# Nanobody swaps against a bacterial IrrE N-terminal-like domain-containing protein

Target, an IrrE N-terminal-like domain-containing protein: MNIAKRKALEIVNQYGSNLQDILDAESIGIIEYPLVDRLKELYFGDFIVLKVGLPESERKELIAHALGHHFLHAGNHLAASSGAYSWDKLQERQAEVFAAYLLMPKLRLTTRHFQTSISNLVEDYGITEKFAGFRLKLLEAYKQ

Starting nanobody, numbered sequentially along its chain: EVQLVESGGGLVQAGGSLRLSCVASGITLEYVALAWYRQPPGNERDWVATIVGSITKYADSVKGRFTVSRDNAKNTLYLQMNSLEPEDTATYYCWDIDRDIWGQGTLVTVSS

A model of the two together, with the target as the first chain:
């Protein structure tokens, strides 16, 4: 079983899938700041800085992504980095998988039509089409 | 073009203080997420401090001794270093996190 999927489901079982409840349980605050175009999020252990003006769908995904790093990679959390980025490609992929299962822990397809399934997920969960598509790929790969 | 230039490094005795500056040109530092890193001789770069707006964070090894600040009117990032120890010897770099731009570094040597 994928480690990121397993951890996300454990967190959902422990705290539910409401992001604010999880943030409160982990004592993580949210700060909005006018970061520049490429930088949308910074994770500092006890808070997450988000770029102002992001759509709610993108905010959810970024918070869930940061929580992935929190639960999977952090201990000490800032940027014991070498180079330009705090996280390597494996860690980023793990955070993406974590976010997908945290926000959408269990799916049951009601149609075989891929684009209709995406539209339903976007409406039901308030997430982006790209994120819905990613979650559907995970459903196919892991049968959950 | 866009440049970050550090200054203020030098030789100082243990227990002493230094103030490093990082002056930006070609960009405005307001609203930029900024950090200080250091590279001890023969080692990798280590995170020192980050500033985003009024939020500051520090590595445990420098908490209480170092203070990061920004002067938007001078387009300058500062690192005030107090109670310096020989283990603080390193080349110090400022980093524009968003644009992934580093300065050239300024050497700090702390003698016992």
């Amino acid at each position: 079983m994928n480690i990121a999927k397993r951890k996300a489901l454990e967190i959902v079982n422990q705290y539910g899938s409401n992001l604010q409840d999880i943030l409160d349980a982990e004592s993580i605050g949210i700060i909005e700041y006018p970061l520049v175009d490429r930088l949308k999020e910074l994770y500092f252990g006890d808070f997450i800085v988000l770029k102002v003006g992001l759509p709610e769908s993108e905010r959810k995904e970024l918070i869930a992504h940061a929580l992935g790093h929190h639960f999977l990679h952090a201990g000490n959390h800032l940027a014991a980095s070498s180079g330009a980025y705090s996280w390597d490609k494996l860690q980023e992929r793990q955070a993406e998988v974590f976010a997908a299962y945290l926000l959408m822990p269990k799916l049951r397809l009601t149609t075989r039509h891929f684009q209709t399934s995406i539209s339903n997920l976007v409406e039901d969960y308030g997430i982006t089409e790209k994120f819905a598509g990613f979650r559907l790929k995970l459903l196919e790969a892991y049968k959950q | 073009e866009v440049q970050l230039v550090e200054s203020g490094g030098g030789l100082v005795q243990a227990g002493g203080s230094l103030r490093l500056s990082c002056v930006a040109s070609g960009i405005t530092l307001e609203y930029v997420a900024l950090a200080w890193y250091r590279q001890p001789p023969g080692n990798e770069r280590d995170w020192v401090a980050t500033i985003v707006g009024s939020i500051t964070k520090y590595a445990d090894s420098v908490k209480g001794r170092f203070t990061v600040s920004r002067d938007n009117a001078k387009n300058t990032l500062y690192l005030q270093m107090n109670s310096l120890e020989p283990e603080d010897t390193a080349t110090y770099y400022c980093w524009d996190i968003d644009r992934d731009i580093w300065g050239q570094g300024t050497l700090v040597t702390v003698s016992s």

All structures and binding effects described here were predicted by computation rather than measured in a laboratory.

## Trial 1

The binder's tyrosine 31 went to phenylalanine, glycine 53 to alanine and isoleucine 55 to leucine. Together the swaps were computed to be favorable, and the variant replaced the starting design as the reference. Positions 31 and 53 lost hydrogen bonds to target Tyr33, but both packed against it. Phe31 gained a backbone hydrogen bond with target Val36, and Leu55 reached target Phe44 as well as Ile31 and Phe47. Broader hydrophobic contact may explain the gain.

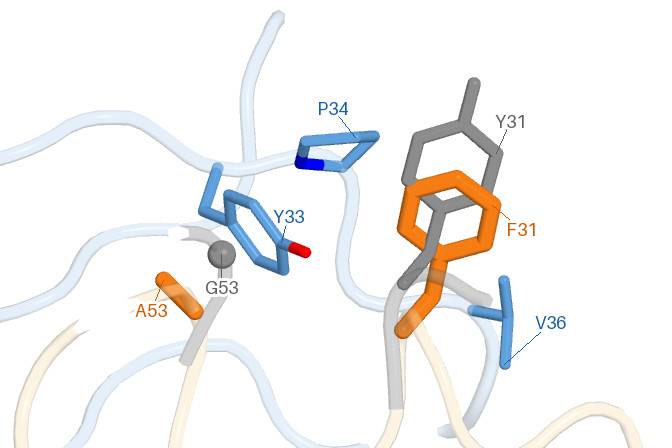
Tyrosine 31 to phenylalanine and glycine 53 to alanine (old gray, new orange), with target Tyr33, Pro34 and Val36 in blue. Throughout, dashed lines are the polar contacts of just the one model drawn; only those that persist from model to model count as bonds in the text.

## Trial 2

Swapping aspartate 98 to serine in CDR3 was expected to help, and was carried forward. Asp98 had hydrogen-bonded to the backbone of target Arg38 and Leu39, but sat near the negative Asp37. Ser98 rested against target Val36 and Leu39. Relief of charge repulsion probably outweighed the lost bonds, which included binder Phe31's to Val36.

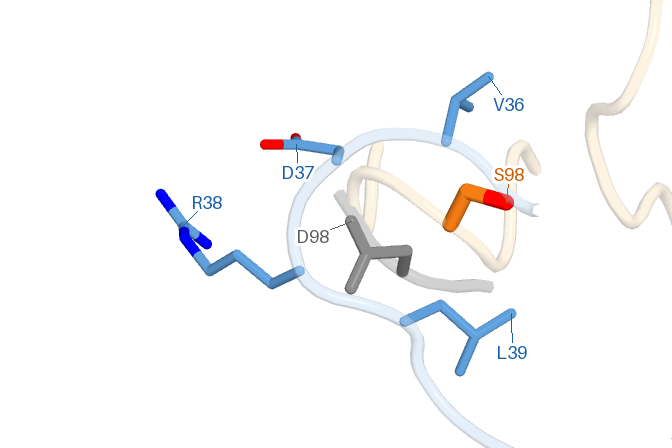
Aspartate 98 to serine beside target Val36, Asp37, Arg38 and Leu39.

## Trial 3

In CDR2, leucine 55 to valine with threonine 56 to methionine was computed to be unfavorable. The shorter Val55 no longer reached target Ile31, and Met56 made no lasting contact. The lost packing may have cost more than a salt bridge from binder Lys57 to target Asp46 returned.

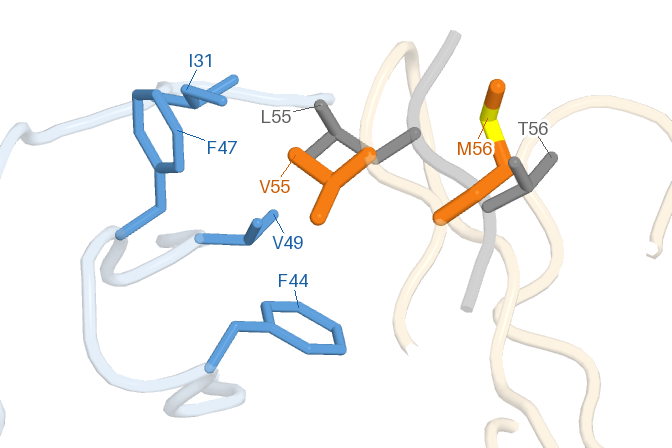
Leucine 55 to valine and threonine 56 to methionine, with target Ile31, Phe44 and Phe47.

## Trial 4

Alanine 33 to isoleucine and serine 98 to leucine were together expected to hurt badly. Both original residues lay near target Leu39, and the variant could not be placed reliably. The larger side chains may have crowded that patch.

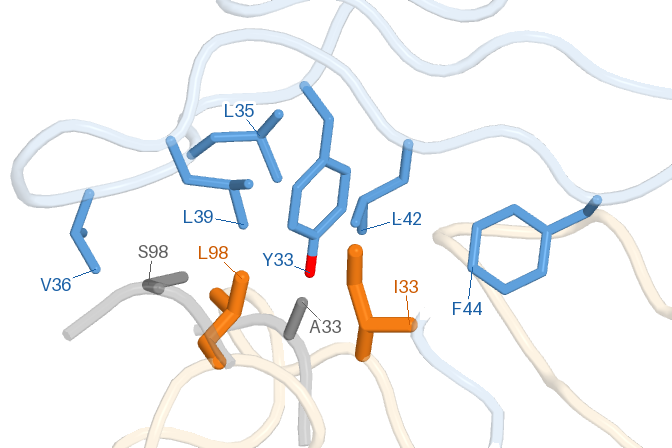
Alanine 33 to isoleucine and serine 98 to leucine near target Val36, Leu39 and Leu42.

## Trial 5

A single swap, valine 52 to aspartate, was computed to be strongly unfavorable. Val52 had nestled among target Tyr33, Leu42, Phe44 and Val49, whereas the variant had no dependable binding mode. Burying a carboxylate among these largely nonpolar side chains would probably strip it of water with little compensation.

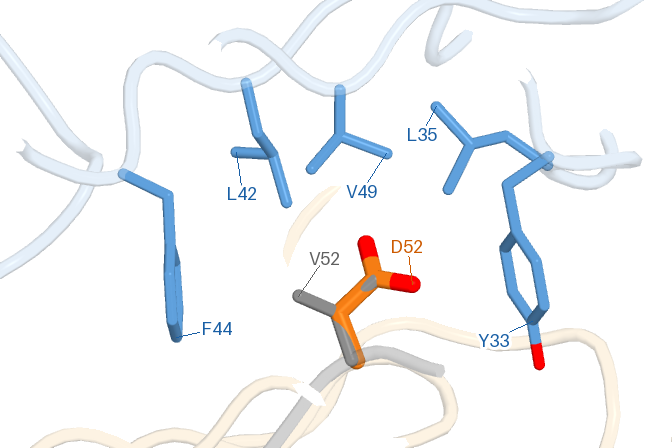
Valine 52 to aspartate, laid onto the reference pose among target Tyr33, Leu42, Phe44 and Val49.

## Trial 6

Leucine 55 to arginine, paired with serine 98 to glycine, was expected to hurt. Arg55 still met target Ile31, Phe44 and Phe47, but brought charge to that hydrophobic surface. Gly98 lost target Val36 and only grazed Leu39. Either change could have been responsible.

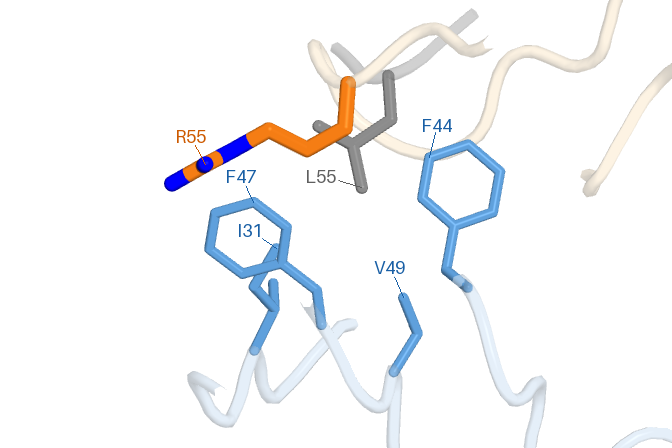
Leucine 55 to arginine beside target Ile31, Phe44 and Phe47.

## Trial 7

This trial took threonine 50 to arginine and leucine 55 to lysine, a pair computed to be highly unfavorable. Thr50 had lain against target Phe44 and Tyr85, and Leu55 also touched Phe44. No convincing complex emerged, perhaps because this aromatic face accommodated the long, charged side chains poorly.

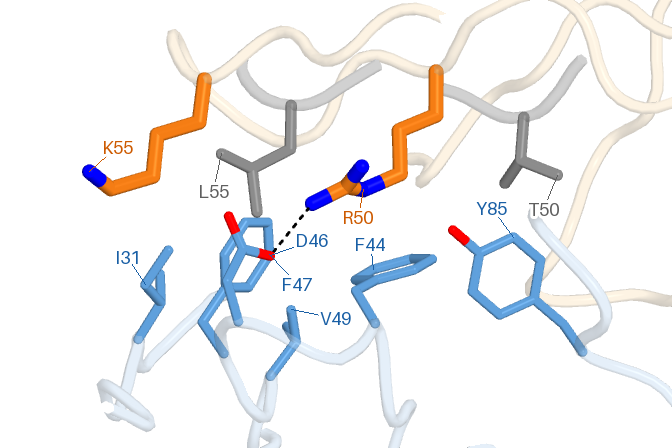
Threonine 50 to arginine and leucine 55 to lysine, with target Phe44, Phe47 and Tyr85.

## Trial 8

Glutamate 30 to aspartate and lysine 57 to arginine were computed to be about neutral, so the reference stayed. Both swaps preserved charge and contacts: position 30 still brushed target Val36, and position 57 still leaned on target Phe44.

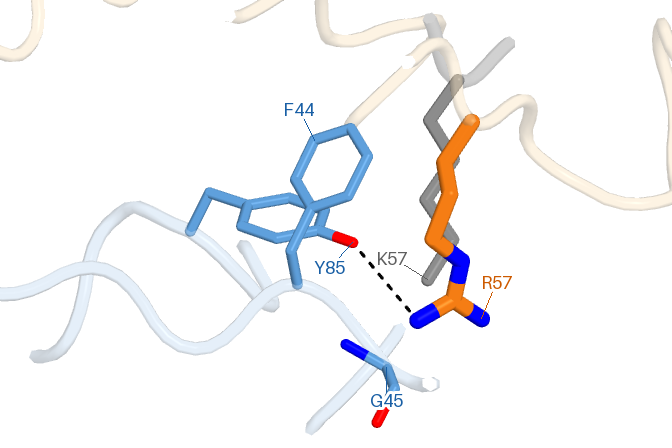
Lysine 57 to arginine near target Phe44, Gly45 and Tyr85.

## Trial 9

Serine 54 to aspartate and isoleucine 97 to arginine were expected to help, and both entered the reference. Ile97 had only skimmed target Leu39 and Leu42, whereas Arg97 packed against Leu42 and hydrogen-bonded to the backbone of target Tyr85. Its long stem and polar tip seemed to suit that site. Position 54 had no persistent contact before or after, though binder Lys57 gained a salt bridge with target Asp46. Neither swap was tested alone.

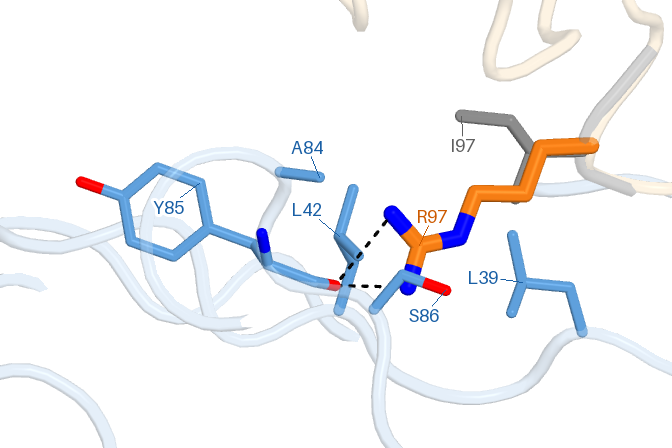
Isoleucine 97 to arginine beside target Leu42, Tyr85 and Ser86.

## Trial 10

Combining valine 52 to threonine with leucine 55 to phenylalanine was expected to hurt severely. The variant had no trustworthy placement on the target. A hydroxyl in Val52's hydrophobic niche, or a bulky ring against target Ile31, Phe44 and Phe47, might account for this.

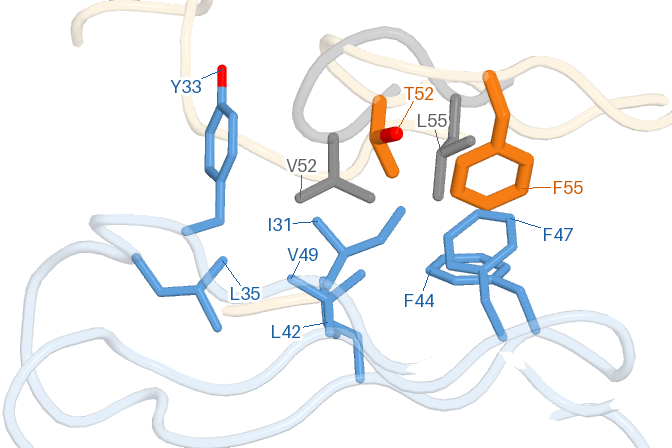
Valine 52 to threonine and leucine 55 to phenylalanine, with target Ile31, Tyr33, Phe44 and Phe47.

## Trial 11

Valine 32 to serine and aspartate 100 to arginine were computed to be favorable and were kept. Their own contacts did not explain why: Ser32 remained marginal to target Val36, and Arg100 put a positive charge near target Arg38. The benefit may have been indirect, since binder Phe31 regained its backbone hydrogen bond with Val36 and binder Arg99 now packed there too.

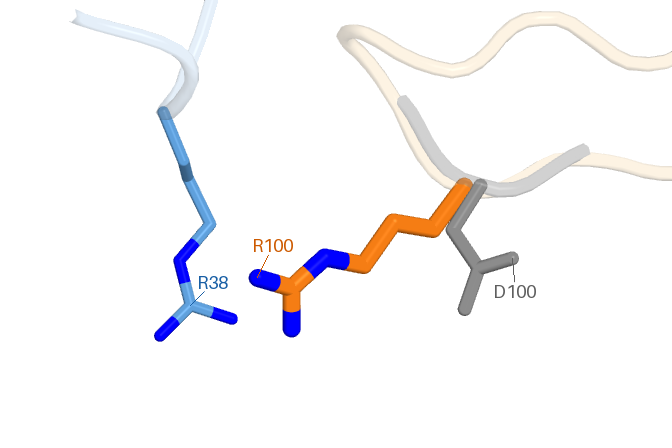
Aspartate 100 to arginine near target Arg38.

## Trial 12

Serine 32 went to glutamine, threonine 50 to valine and arginine 97 to leucine. The set was computed to be very unfavorable. Positions 32 and 50 kept their contacts, but Leu97 lost the hydrogen bond to target Tyr85 and close packing with Leu42 and Ser86. The binder shifted, its Trp47 leaving target Gly83 and Ala84 for Leu78, and its Phe31 losing the backbone bond. Arg97 may have been anchoring the pose.

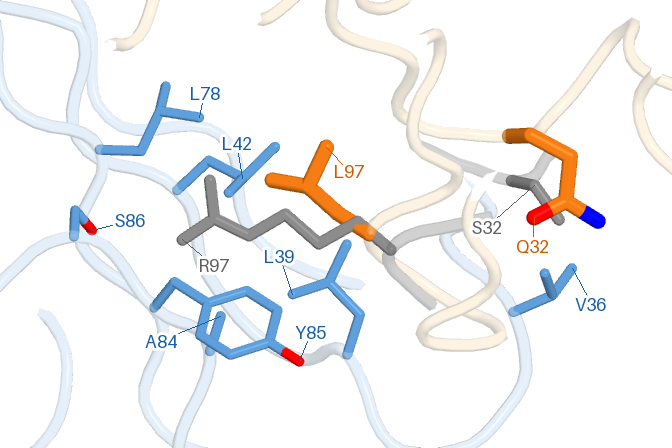
Arginine 97 to leucine and serine 32 to glutamine, with target Val36, Leu42, Tyr85 and Ser86.

## Trial 13

Leucine 55 to tyrosine with arginine 100 to glutamine was expected to hurt. The contacts offered no clear reason: Tyr55 kept leucine's partners, and Gln100 removed the like charge near target Arg38. The ring may simply have fitted less well.

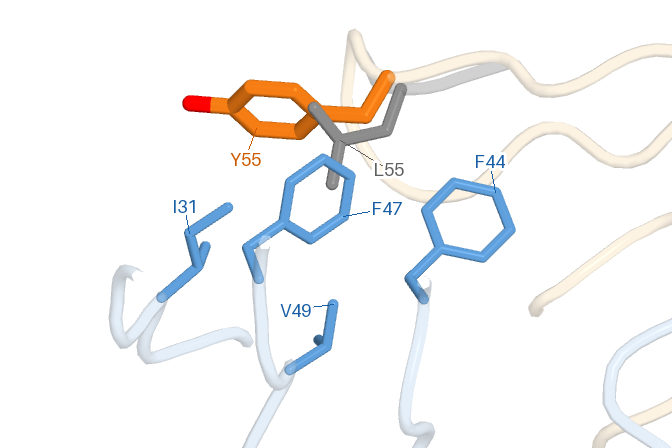
Leucine 55 to tyrosine beside target Ile31, Phe44 and Phe47.

## Trial 14

Leucine 55 to threonine and serine 98 to lysine were computed to be strongly unfavorable. No reliable complex was predicted. Threonine would offer less hydrophobic surface to target Ile31, Phe44 and Phe47, while lysine may have been too large beside target Val36 and Leu39.

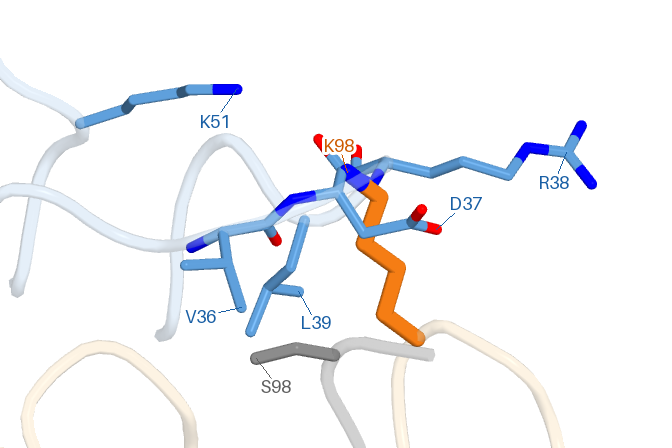
Serine 98 to lysine, laid onto the reference pose near target Val36, Arg38 and Leu39.

## Trial 15

Swapping phenylalanine 31 to isoleucine and serine 98 to leucine was expected to hurt greatly. The variant lacked the ring that had covered target Tyr33 and Pro34, and its placement was uncertain. Leu98 had also featured in trial 4, which suggested, without isolating it, that bulk there was poorly tolerated.

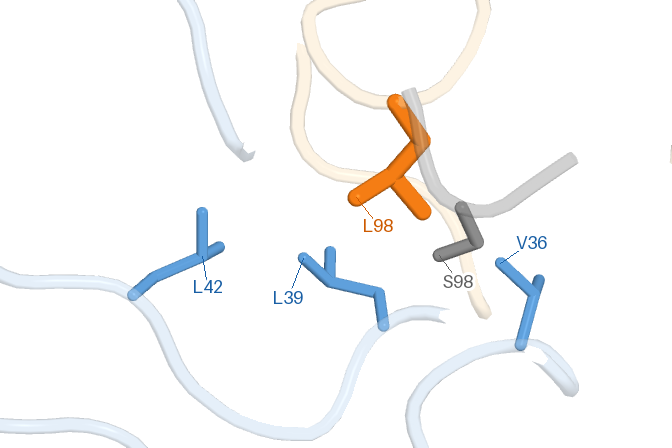
Serine 98 to leucine near target Val36, Leu39 and Leu42.

## What the predictions favored

The best design came from trial 11 and also carried the swaps of trials 1, 2 and 9. It was predicted to bind far better than the start.

Final nanobody: EVQLVESGGGLVQAGGSLRLSCVASGITLEFSALAWYRQPPGNERDWVATIVADLTKYADSVKGRFTVSRDNAKNTLYLQMNSLEPEDTATYYCWDRSRRIWGQGTLVTVSS

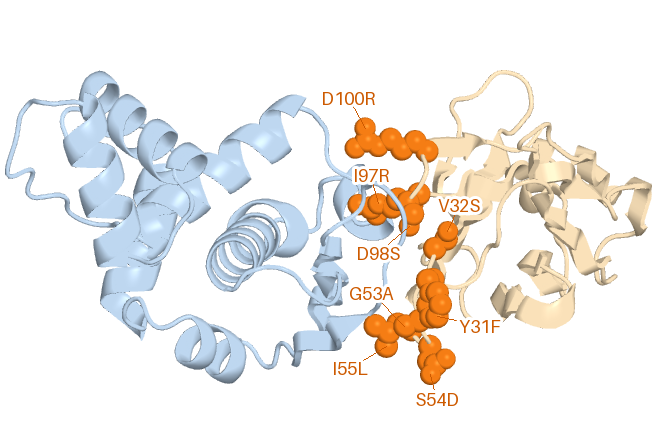
The final complex, with the target pale blue, the binder pale orange and side chains that differ from the start as orange spheres.

The predictions favored a hydrophobic center on the binder: aromatic Phe31 and small Ala53 against target Tyr33, nonpolar Val52 among target Tyr33, Leu42, Phe44 and Val49, and aliphatic Leu55 across target Ile31, Phe44 and Phe47. Binder Trp47 and Thr50 extended this packing. Around it, they favored small, neutral Ser98 by target Val36 and Leu39, long Arg97 reaching the backbone of target Tyr85, and positive Lys57 paired with target Asp46.

The clearest thing to avoid was aspartate at binder position 52 or 98. Combined swaps also argued, less directly, against bulk or glycine at 98, arginine at 50, and replacing Phe31, Leu55 or Arg97.